The starting design is a 121-residue nanobody (VHH) set against a PaaI family thioesterase from Betaproteobacteria. Every structure and binding outcome here comes from a structure prediction model, and none has been measured.

Target: MINTPEAFEHLLDQSPYARTIGMKIQLTDGQLEFYLPFAPHNIGNDQMPALHGGLIGGFMEMAAIMHMVCIQDDAKTPKTVDFSIDYLRPGFARDLYAACSVTKHGKQVANVQVTAWQESPDKPVAIARAHLLLD

Starting design: QVQLQESGGGLVQAGGSLRLSCAASGTIDRVIFYGWYRQAPGKEREFVAAIFKDGSTLYADSVKGRFTISRDNAKNTVYLQMNSLKPEDTAVYYCAVLKVVGPPYRIYMYWGQGTQVTVSS

This is the structural model for those sequences.
């Protein structure tokens, strides 16, 4: 219903990495979604135009961080204590999406599961878990 | 769960000033930002200004330098000071809050009913 792209661009300004990779935020049915718009520029191997695993992992880690920035009461940016990722399918040179589920939200720590996909969240490219320090 | 009530609209001559207020009540936690939007007749509702939980602000290019958003910490009230008003600023002005509910966490925008601002030549 309401698009708030200016507000989310403002929140992304907190992270130079998010700006460097071109990360965006949108709302879908009250859910935060993060995405990397496809840049025809060049991502990865020219003969096999797939996204690098490092980019996918960095994007998913940043999605977890930005998710907590949006939902926590405090304005402080969380820091990653631990991050693990399972790569399930190739990521192609297309838009990449991610969404987060907070599995534990304590005062000092949060556990966040991240799902990344291109066509459907039912067919994820990767699933990750992040331990974040909130203070 | 959040109720927003705007006030301060009215008729003003070009070059003049108005100050809009938005009183927020209900469950006022986990706010991402308070904002002002406006809708002129026959146009889409457009962003004007926002103030975020860390106190930072954001303005549409069309109002930068003329409008100032602020928040009163004690009153749960957000203001829009509008200076150097132009006929093009004529619109219904809406207060908005983007906030988190849950868990499971969801993010919703809440709207006031709007206040008319009319800037005459």
């Amino acid at each position: 219903m309401i698009n708030t792209p200016e507000a989310f661009e403002h929140l992304l300004d907190q992270s130079p990495y998010a700006r460097t990779i071109g990360m965006k935020i949108q709302l879908t049915d009250g859910q935060l979604e993060f995405y990397l718009p496809f840049a025809p520029h060049n991502i990865g191997n020219d003969q096999m135009p797939a996204l690098h695993g490092g980019l996918i992992g960095g994007f998913m880690e940043m999605a977890a961080i930005m998710h907590m920035v949006c939902i926590q009461d405090d304005a402080k940016t969380p820091k990653t204590v631990d991050f693990s990722i399972d790569y399930l399918r190739p990521g192609f040179a297309r838009d990449l999406y991610a969404a987060c589920s907070v599995t534990k939200h304590g005062k000092q720590v949060a556990n966040v599961q991240v799902t990344a996909w291109q066509e459907s969240p039912d067919k994820p490219v990767a699933i990750a878990r992040a331990h974040l320090l909130l203070d | 769960q959040v109720q927003l009530q705007e006030s301060g609209g009215g008729l003003v001559q070009a070059g003049g000033s108005l100050r809009l207020s938005c009183a927020a009540s209900g469950t006022i936690d986990r706010v991402i930002f308070y904002g002002w939007y406006r809708q002129a007749p026959g146009k889409e509702r457009e962003f004007v200004a926002a103030i975020f939980k860390d106190g930072s602000t954001l303005y549409a290019d069309s109002v930068k330098g003329r409008f100032t958003i602020s928040r009163d910490n004690a009153k749960n009230t957000v203001y829009l000071q509008m200076n150097s008003l132009k006929p093009e600023d004529t619109a219904v002005y809406y207060c908005a809050v983007l906030k988190v509910v849950g868990p499971p966490y969801r993010i919703y925008m809440y709207w006031g009913q709007g206040t008319q601002v009319t800037v005459s030549s």

Numbering is sequential along each chain and follows no antibody scheme. The binder's F33 (CDR1), F52 (CDR2) and L98 (CDR3) together cover A7, F8, H10 and L11 of the target's N-terminal helix. Binder I32 and V100 rest on target C70 and I71 in another helix, while K53 hydrogen bonds to the nearby backbone. CDR3 reaches the target's strands through Y105 and I107, and framework residues F47 and W111 touch target E6 and I2.

Each step applies several swaps to the template, meaning the best design so far. Swaps always name binder residues.

## Step 1: R30N + K53F + Y105A

R30N + K53F + Y105A comes out far behind the template in the prediction, with no reliable pose. Phenylalanine cannot make K53's hydrogen bonds to the backbone of target V69 and Q72, and alanine lacks the ring that Y105 lays on target I71 and V102. Either loss could matter, as could shortening R30 beside target D73.

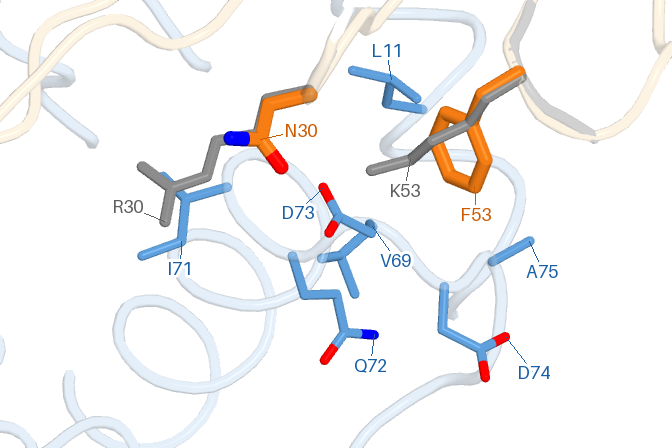
K53F and R30N overlaid on the template's pose near target V69, Q72 and D73, with old side chains gray, new ones orange and target residues blue. Here and below, any dashes link polar atoms that lie close in one sampled model; the text goes by what most predictions agree on, which may be fewer bonds.

## Step 2: D54M + L58W + Y105E

D54M + L58W + Y105E is computed to be unfavorable. The binder shifts: M54 meets target D73, and position 58 moves from target E6 to H10. E105 keeps tyrosine's hydrogen bond to target H105 but leaves I71. Although K53 gains a salt bridge to target D73, F52 comes off target H10 and L11, which may be the greater cost.

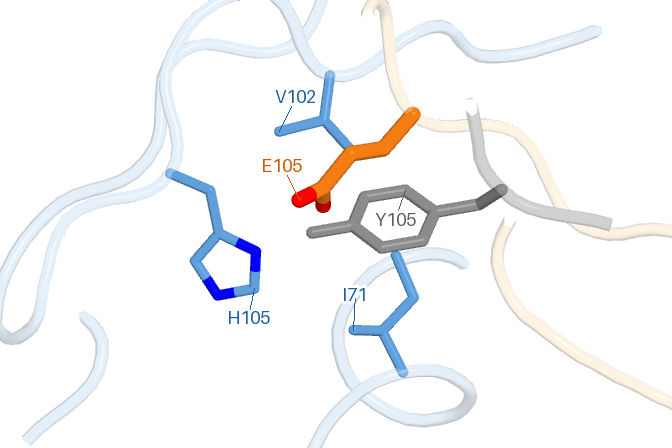
Y105E beside target I71, V102 and H105.

## Step 3: R30H + S56D + I107T

The prediction puts R30H + S56D + I107T far behind and cannot place it with confidence. In the template, I107 lies against target L27 and L32, a nonpolar patch that probably suits the smaller, more polar threonine less well. The other swaps may disturb S56's hydrogen bond to target H10 and R30's contact with target D73.

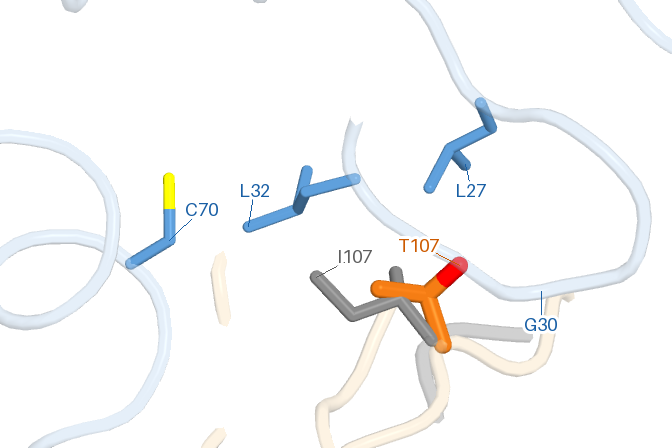
I107T overlaid on the template's pose, with target L27, G30 and L32.

## Step 4: F52Y + T57A + L98I

F52Y + T57A + L98I is computed to be strongly unfavorable, and its position is uncertain. Tyrosine adds a hydroxyl where F52 sits among target A7, H10 and L11, and isoleucine moves a branch where L98 meets target F8. Both sites may be sensitive to shape. T57 only grazes the target, so it seems a less likely cause.

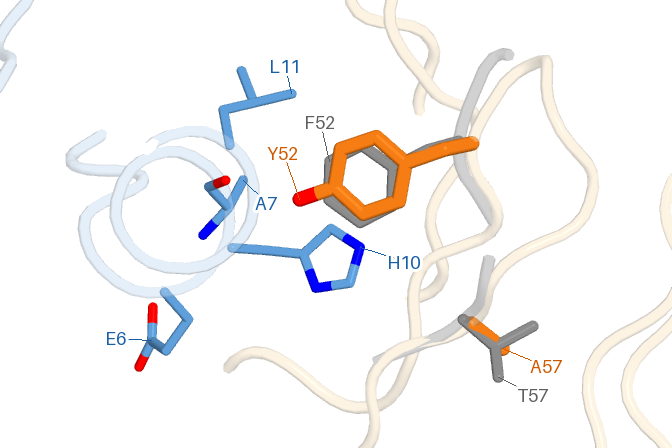
F52Y and T57A superimposed on the template's pose by target A7, H10 and L11.

## Step 5: F33Y + Y105L + I107T

With F33Y + Y105L + I107T, the design falls far behind in the prediction and finds no dependable pose. Leucine cannot reproduce Y105's hydrogen bond to target H105, and F33 gains a hydroxyl near the nonpolar target A7. I107T appears in a second large loss, though again in company.

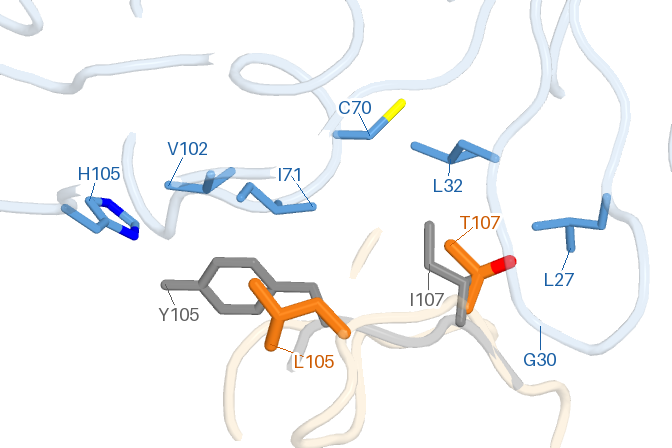
Y105L and I107T laid on the template's pose, with target L27, L32, I71 and H105.

## Step 6: R30L + L58Y

The pair R30L + L58Y is computed to be highly unfavorable. No trustworthy pose emerges, so only the old contacts offer clues. Leucine removes a positive charge beside target D73, and tyrosine adds bulk where L58 meets target E6. Both aromatic swaps at 58 so far belong to losing variants, which suggests limited room.

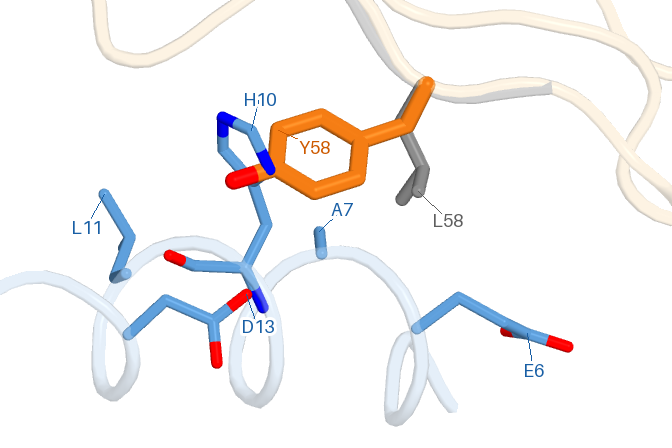
L58Y overlaid on the template's pose near target E6, A7 and H10.

## Step 7: R30Y + S56T + R106G

R30Y + S56T + R106G lands far behind in the prediction, without a clear placement. Glycine removes the side chain of R106, which rests on target G30 and Q31, and may loosen CDR3. The variant also loses the positive charge by target D73 and adds a methyl group by target H10.

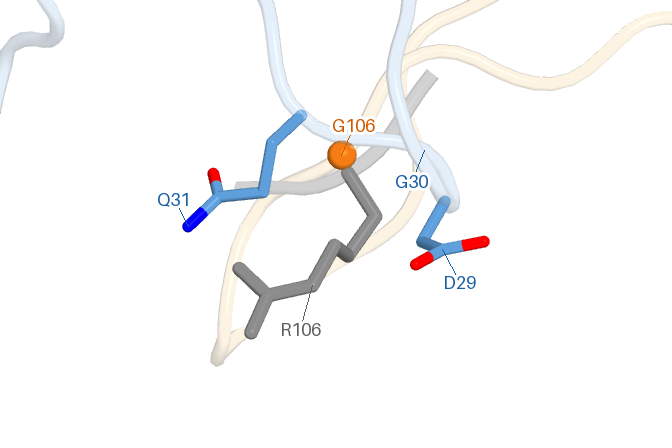
R106G superimposed on the template's pose beside target D29, G30 and Q31.

## Step 8: F52N + K53Y + Y105M

The computed result for F52N + K53Y + Y105M is very unfavorable, and the pose is unresolved. Three sites plausibly suffer together. Asparagine offers the target's N-terminal helix little nonpolar surface, tyrosine lacks lysine's ammonium group for the target backbone, and methionine is a poor hydrogen-bond partner for target H105.

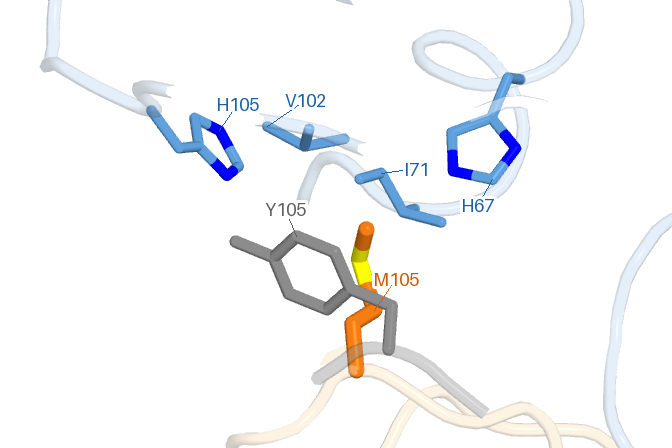
Y105M laid on the template's pose among target I71, V102 and H105.

## Step 9: F52W + S56T + V100I

F52W + S56T + V100I comes out about level in the prediction, so the template stays. In a shifted pose, W52 hydrogen bonds to the backbone of target A7, which a phenylalanine side chain cannot do. T56 touches target H10 without serine's hydrogen bond, and position 100 trades target I71 for F8 and C70. K53 loses its bond to target Q72, so gains and losses may cancel.

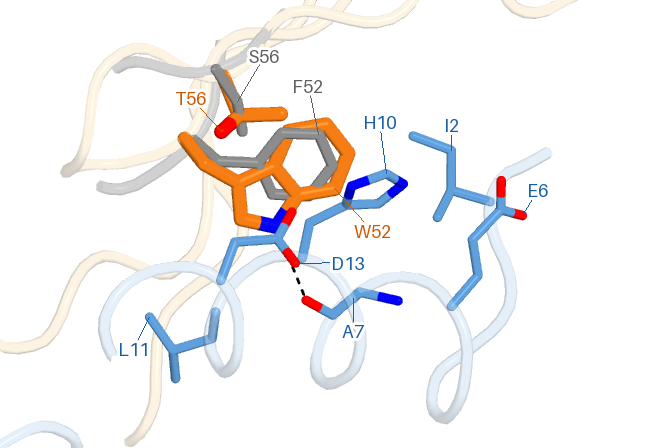
F52W and S56T near target A7 and H10, with the old binder laid on the new pose.

## Step 10: D54Y + Y105R + I107A

D54Y + Y105R + I107A is computed to be sharply unfavorable and yields no convincing pose. Alanine probably cannot fill I107's place against target L27 and L32, while arginine brings a positive charge to the nonpolar target I71 and V102. D54 has little contact to lose, though a ring there could crowd the interface.

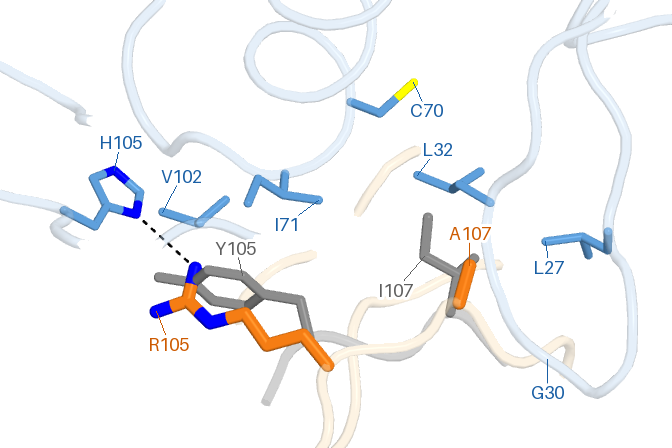
Y105R and I107A with target L27, L32, I71 and H105.

## Step 11: F52M + L58I + Y105R

In the prediction, F52M + L58I + Y105R ends up far behind, with its placement in doubt. Flexible chains replace two flat rings, one by target A7, H10 and L11 and the other by target I71 and V102. That could weaken both patches, but a cost from L58I cannot be excluded.

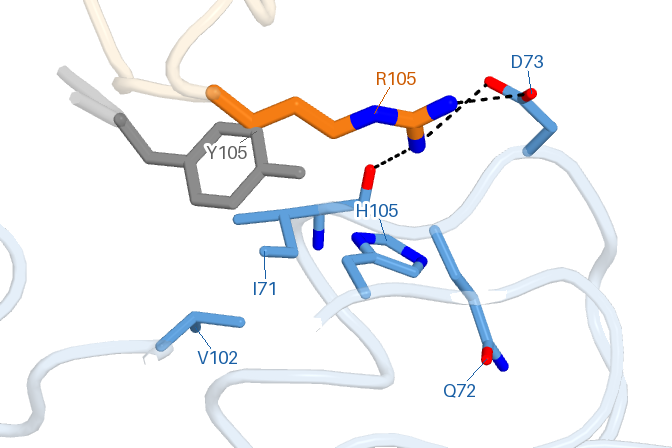
Y105R near target I71, D73 and H105.

## Step 12: K53R + I107M + Y108G

K53R + I107M + Y108G is computed to be unfavorable by a wide margin, and no firm pose results. Arginine keeps the charge at 53 and methionine keeps 107 nonpolar, so shape may matter at these sites. Y108 hardly reaches the target, but glycine could make the loop beside 107 too flexible.

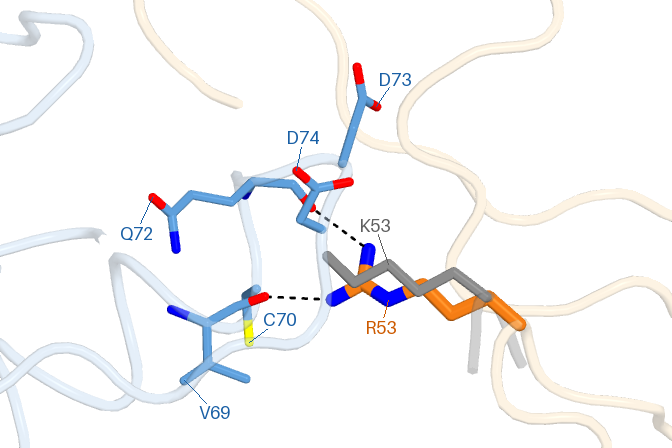
K53R beside target V69, C70 and Q72.

## Step 13: L58V + P104D + Y105E

L58V + P104D + Y105E comes out ahead in the prediction and becomes the template. The smaller V58 sits on target A7 and H10 instead of E6. E105 gives up target V102 but retains I71 and the hydrogen bond to target H105, a reasonable partner for a carboxylate. Position 104 makes no lasting contact before or after.

Elsewhere, R30 gains a salt bridge to target D73, and Y37 reaches target T4. Since Y105E also appears in the losing step 2, its value probably depends on the accompanying swaps.

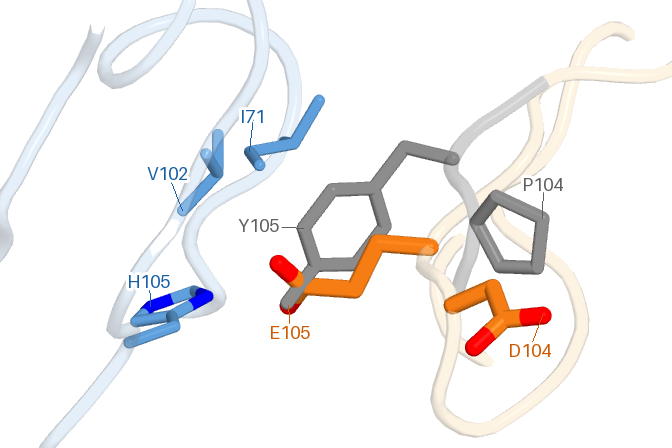
Y105E and P104D with target I71, V102 and H105.

## Step 14: R30Y + F33W + E105D

Against the new template, R30Y + F33W + E105D is computed to be strongly unfavorable and cannot be reliably positioned. Tyrosine cannot form R30's salt bridge with target D73. Tryptophan may overfill F33's site on target A7 and F8, and aspartate may fall short of target H105.

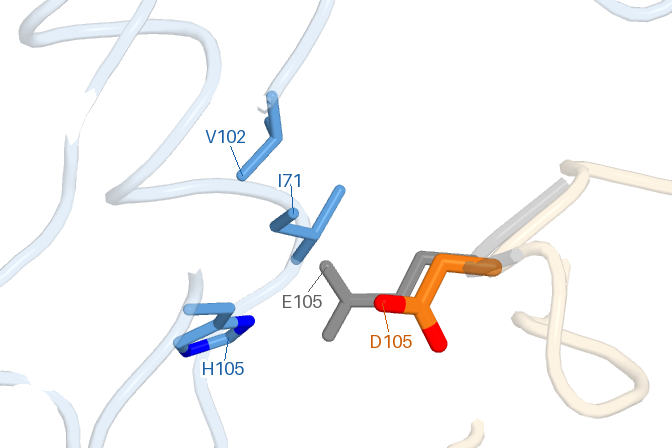
E105D overlaid on the template's pose by target I71, V102 and H105.

## Step 15: K53H + G102S + Y108S

K53H + G102S + Y108S is computed to be favorable, and all three swaps enter the template. H53 leans on target D73 in place of lysine's hydrogen bond to the backbone of target Q72. R30 exchanges its salt bridge for a hydrogen bond to target H105, and I32 gains target F8 and I71. Binder positions 102 and 108 have no steady contact in either design, and the contacts do not clearly explain the gain.

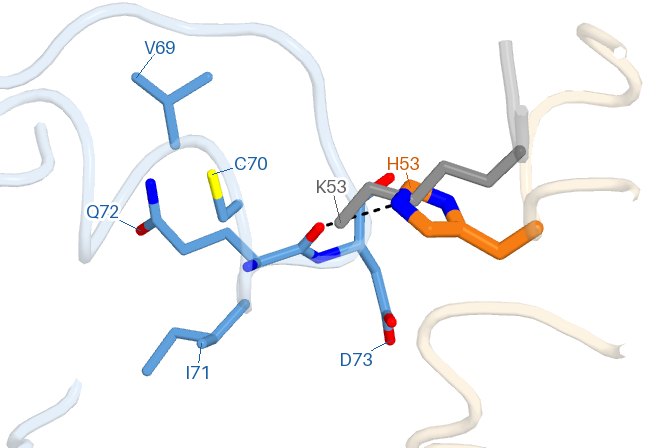
K53H near target V69, Q72 and D73.

## Step 16: F52W + H53K

The prediction puts F52W + H53K far ahead, making it the template. W52 keeps phenylalanine's contacts with target F8 and H10, adds L11 and C70, and hydrogen bonds to the backbone of A7, so its larger ring spans both target helices. The restored K53 bonds to the backbone of target V69, C70 and Q72, as suits an ammonium group facing carbonyls at a helix end. D54 also gains a hydrogen bond to target H10.

The two swaps share the credit. Step 9 has the same pair of residues without a gain, so their surroundings seem to matter.

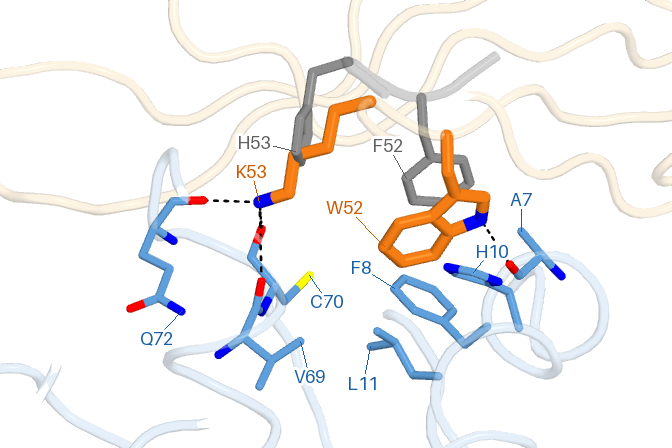
F52W and H53K among target A7, F8, H10, L11, V69, C70 and Q72.

## Step 17: A50L + L98V + E105D

A50L + L98V + E105D comes out far behind in the prediction and is dropped. L50 gains contact with target E6 and A7, but V98 loses leucine's hold on target F8 and L27, and D105 loses the hydrogen bond to target H105. Y37 also leaves target T4. The side chains at 98 and 105 are each one carbon shorter, and lost reach is a likely explanation.

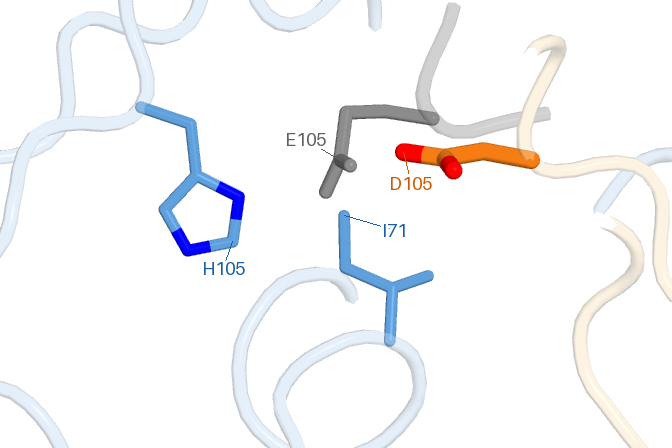
E105D beside target I71 and H105.

## The resulting design

The best design is the template from step 16, which comes out far ahead of the start in the prediction and has a confidently modelled interface. It carries F52W + L58V + G102S + P104D + Y105E + Y108S.

Final design: QVQLQESGGGLVQAGGSLRLSCAASGTIDRVIFYGWYRQAPGKEREFVAAIWKDGSTVYADSVKGRFTISRDNAKNTVYLQMNSLKPEDTAVYYCAVLKVVSPDERISMYWGQGTQVTVSS

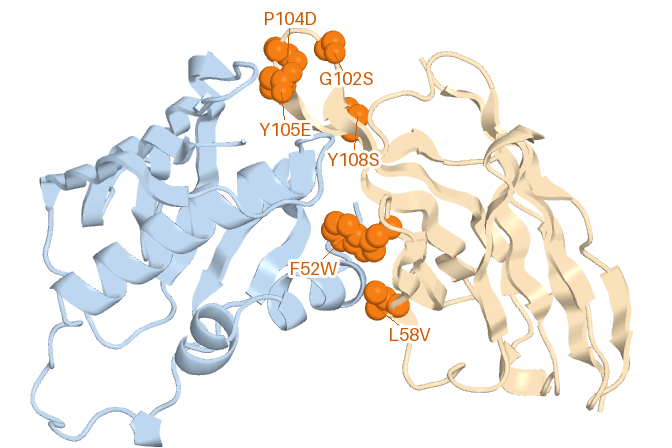
The whole final complex, with the target pale blue, the binder pale orange and side chains that differ from the start as orange spheres.

No swap is tested alone, so the target's preferences are inferred from combinations. At the two target helices, the predictions favor tryptophan at binder position 52, for broad packing and a backbone hydrogen bond, next to lysine at 53. Around them they favor nonpolar side chains that fit closely: F33 on target A7 and F8, a compact V58 on target H10, L98 on target F8 and L27, and I32 and V100 on target C70 and I71. At the strands, they favor I107 against target L32 and a side chain at 105 that can reach and hydrogen bond to target H105, as glutamate does.

The swaps to avoid are those seen only in variants computed to be unfavorable: replacing I107, enlarging F33, altering L98, putting an aromatic ring at 58, using tyrosine, asparagine or methionine at 52, or making 105 aliphatic, positive or as short as aspartate. The predictions also favor keeping R30, since every variant that replaces it falls far behind, although it is not among the final design's contacts.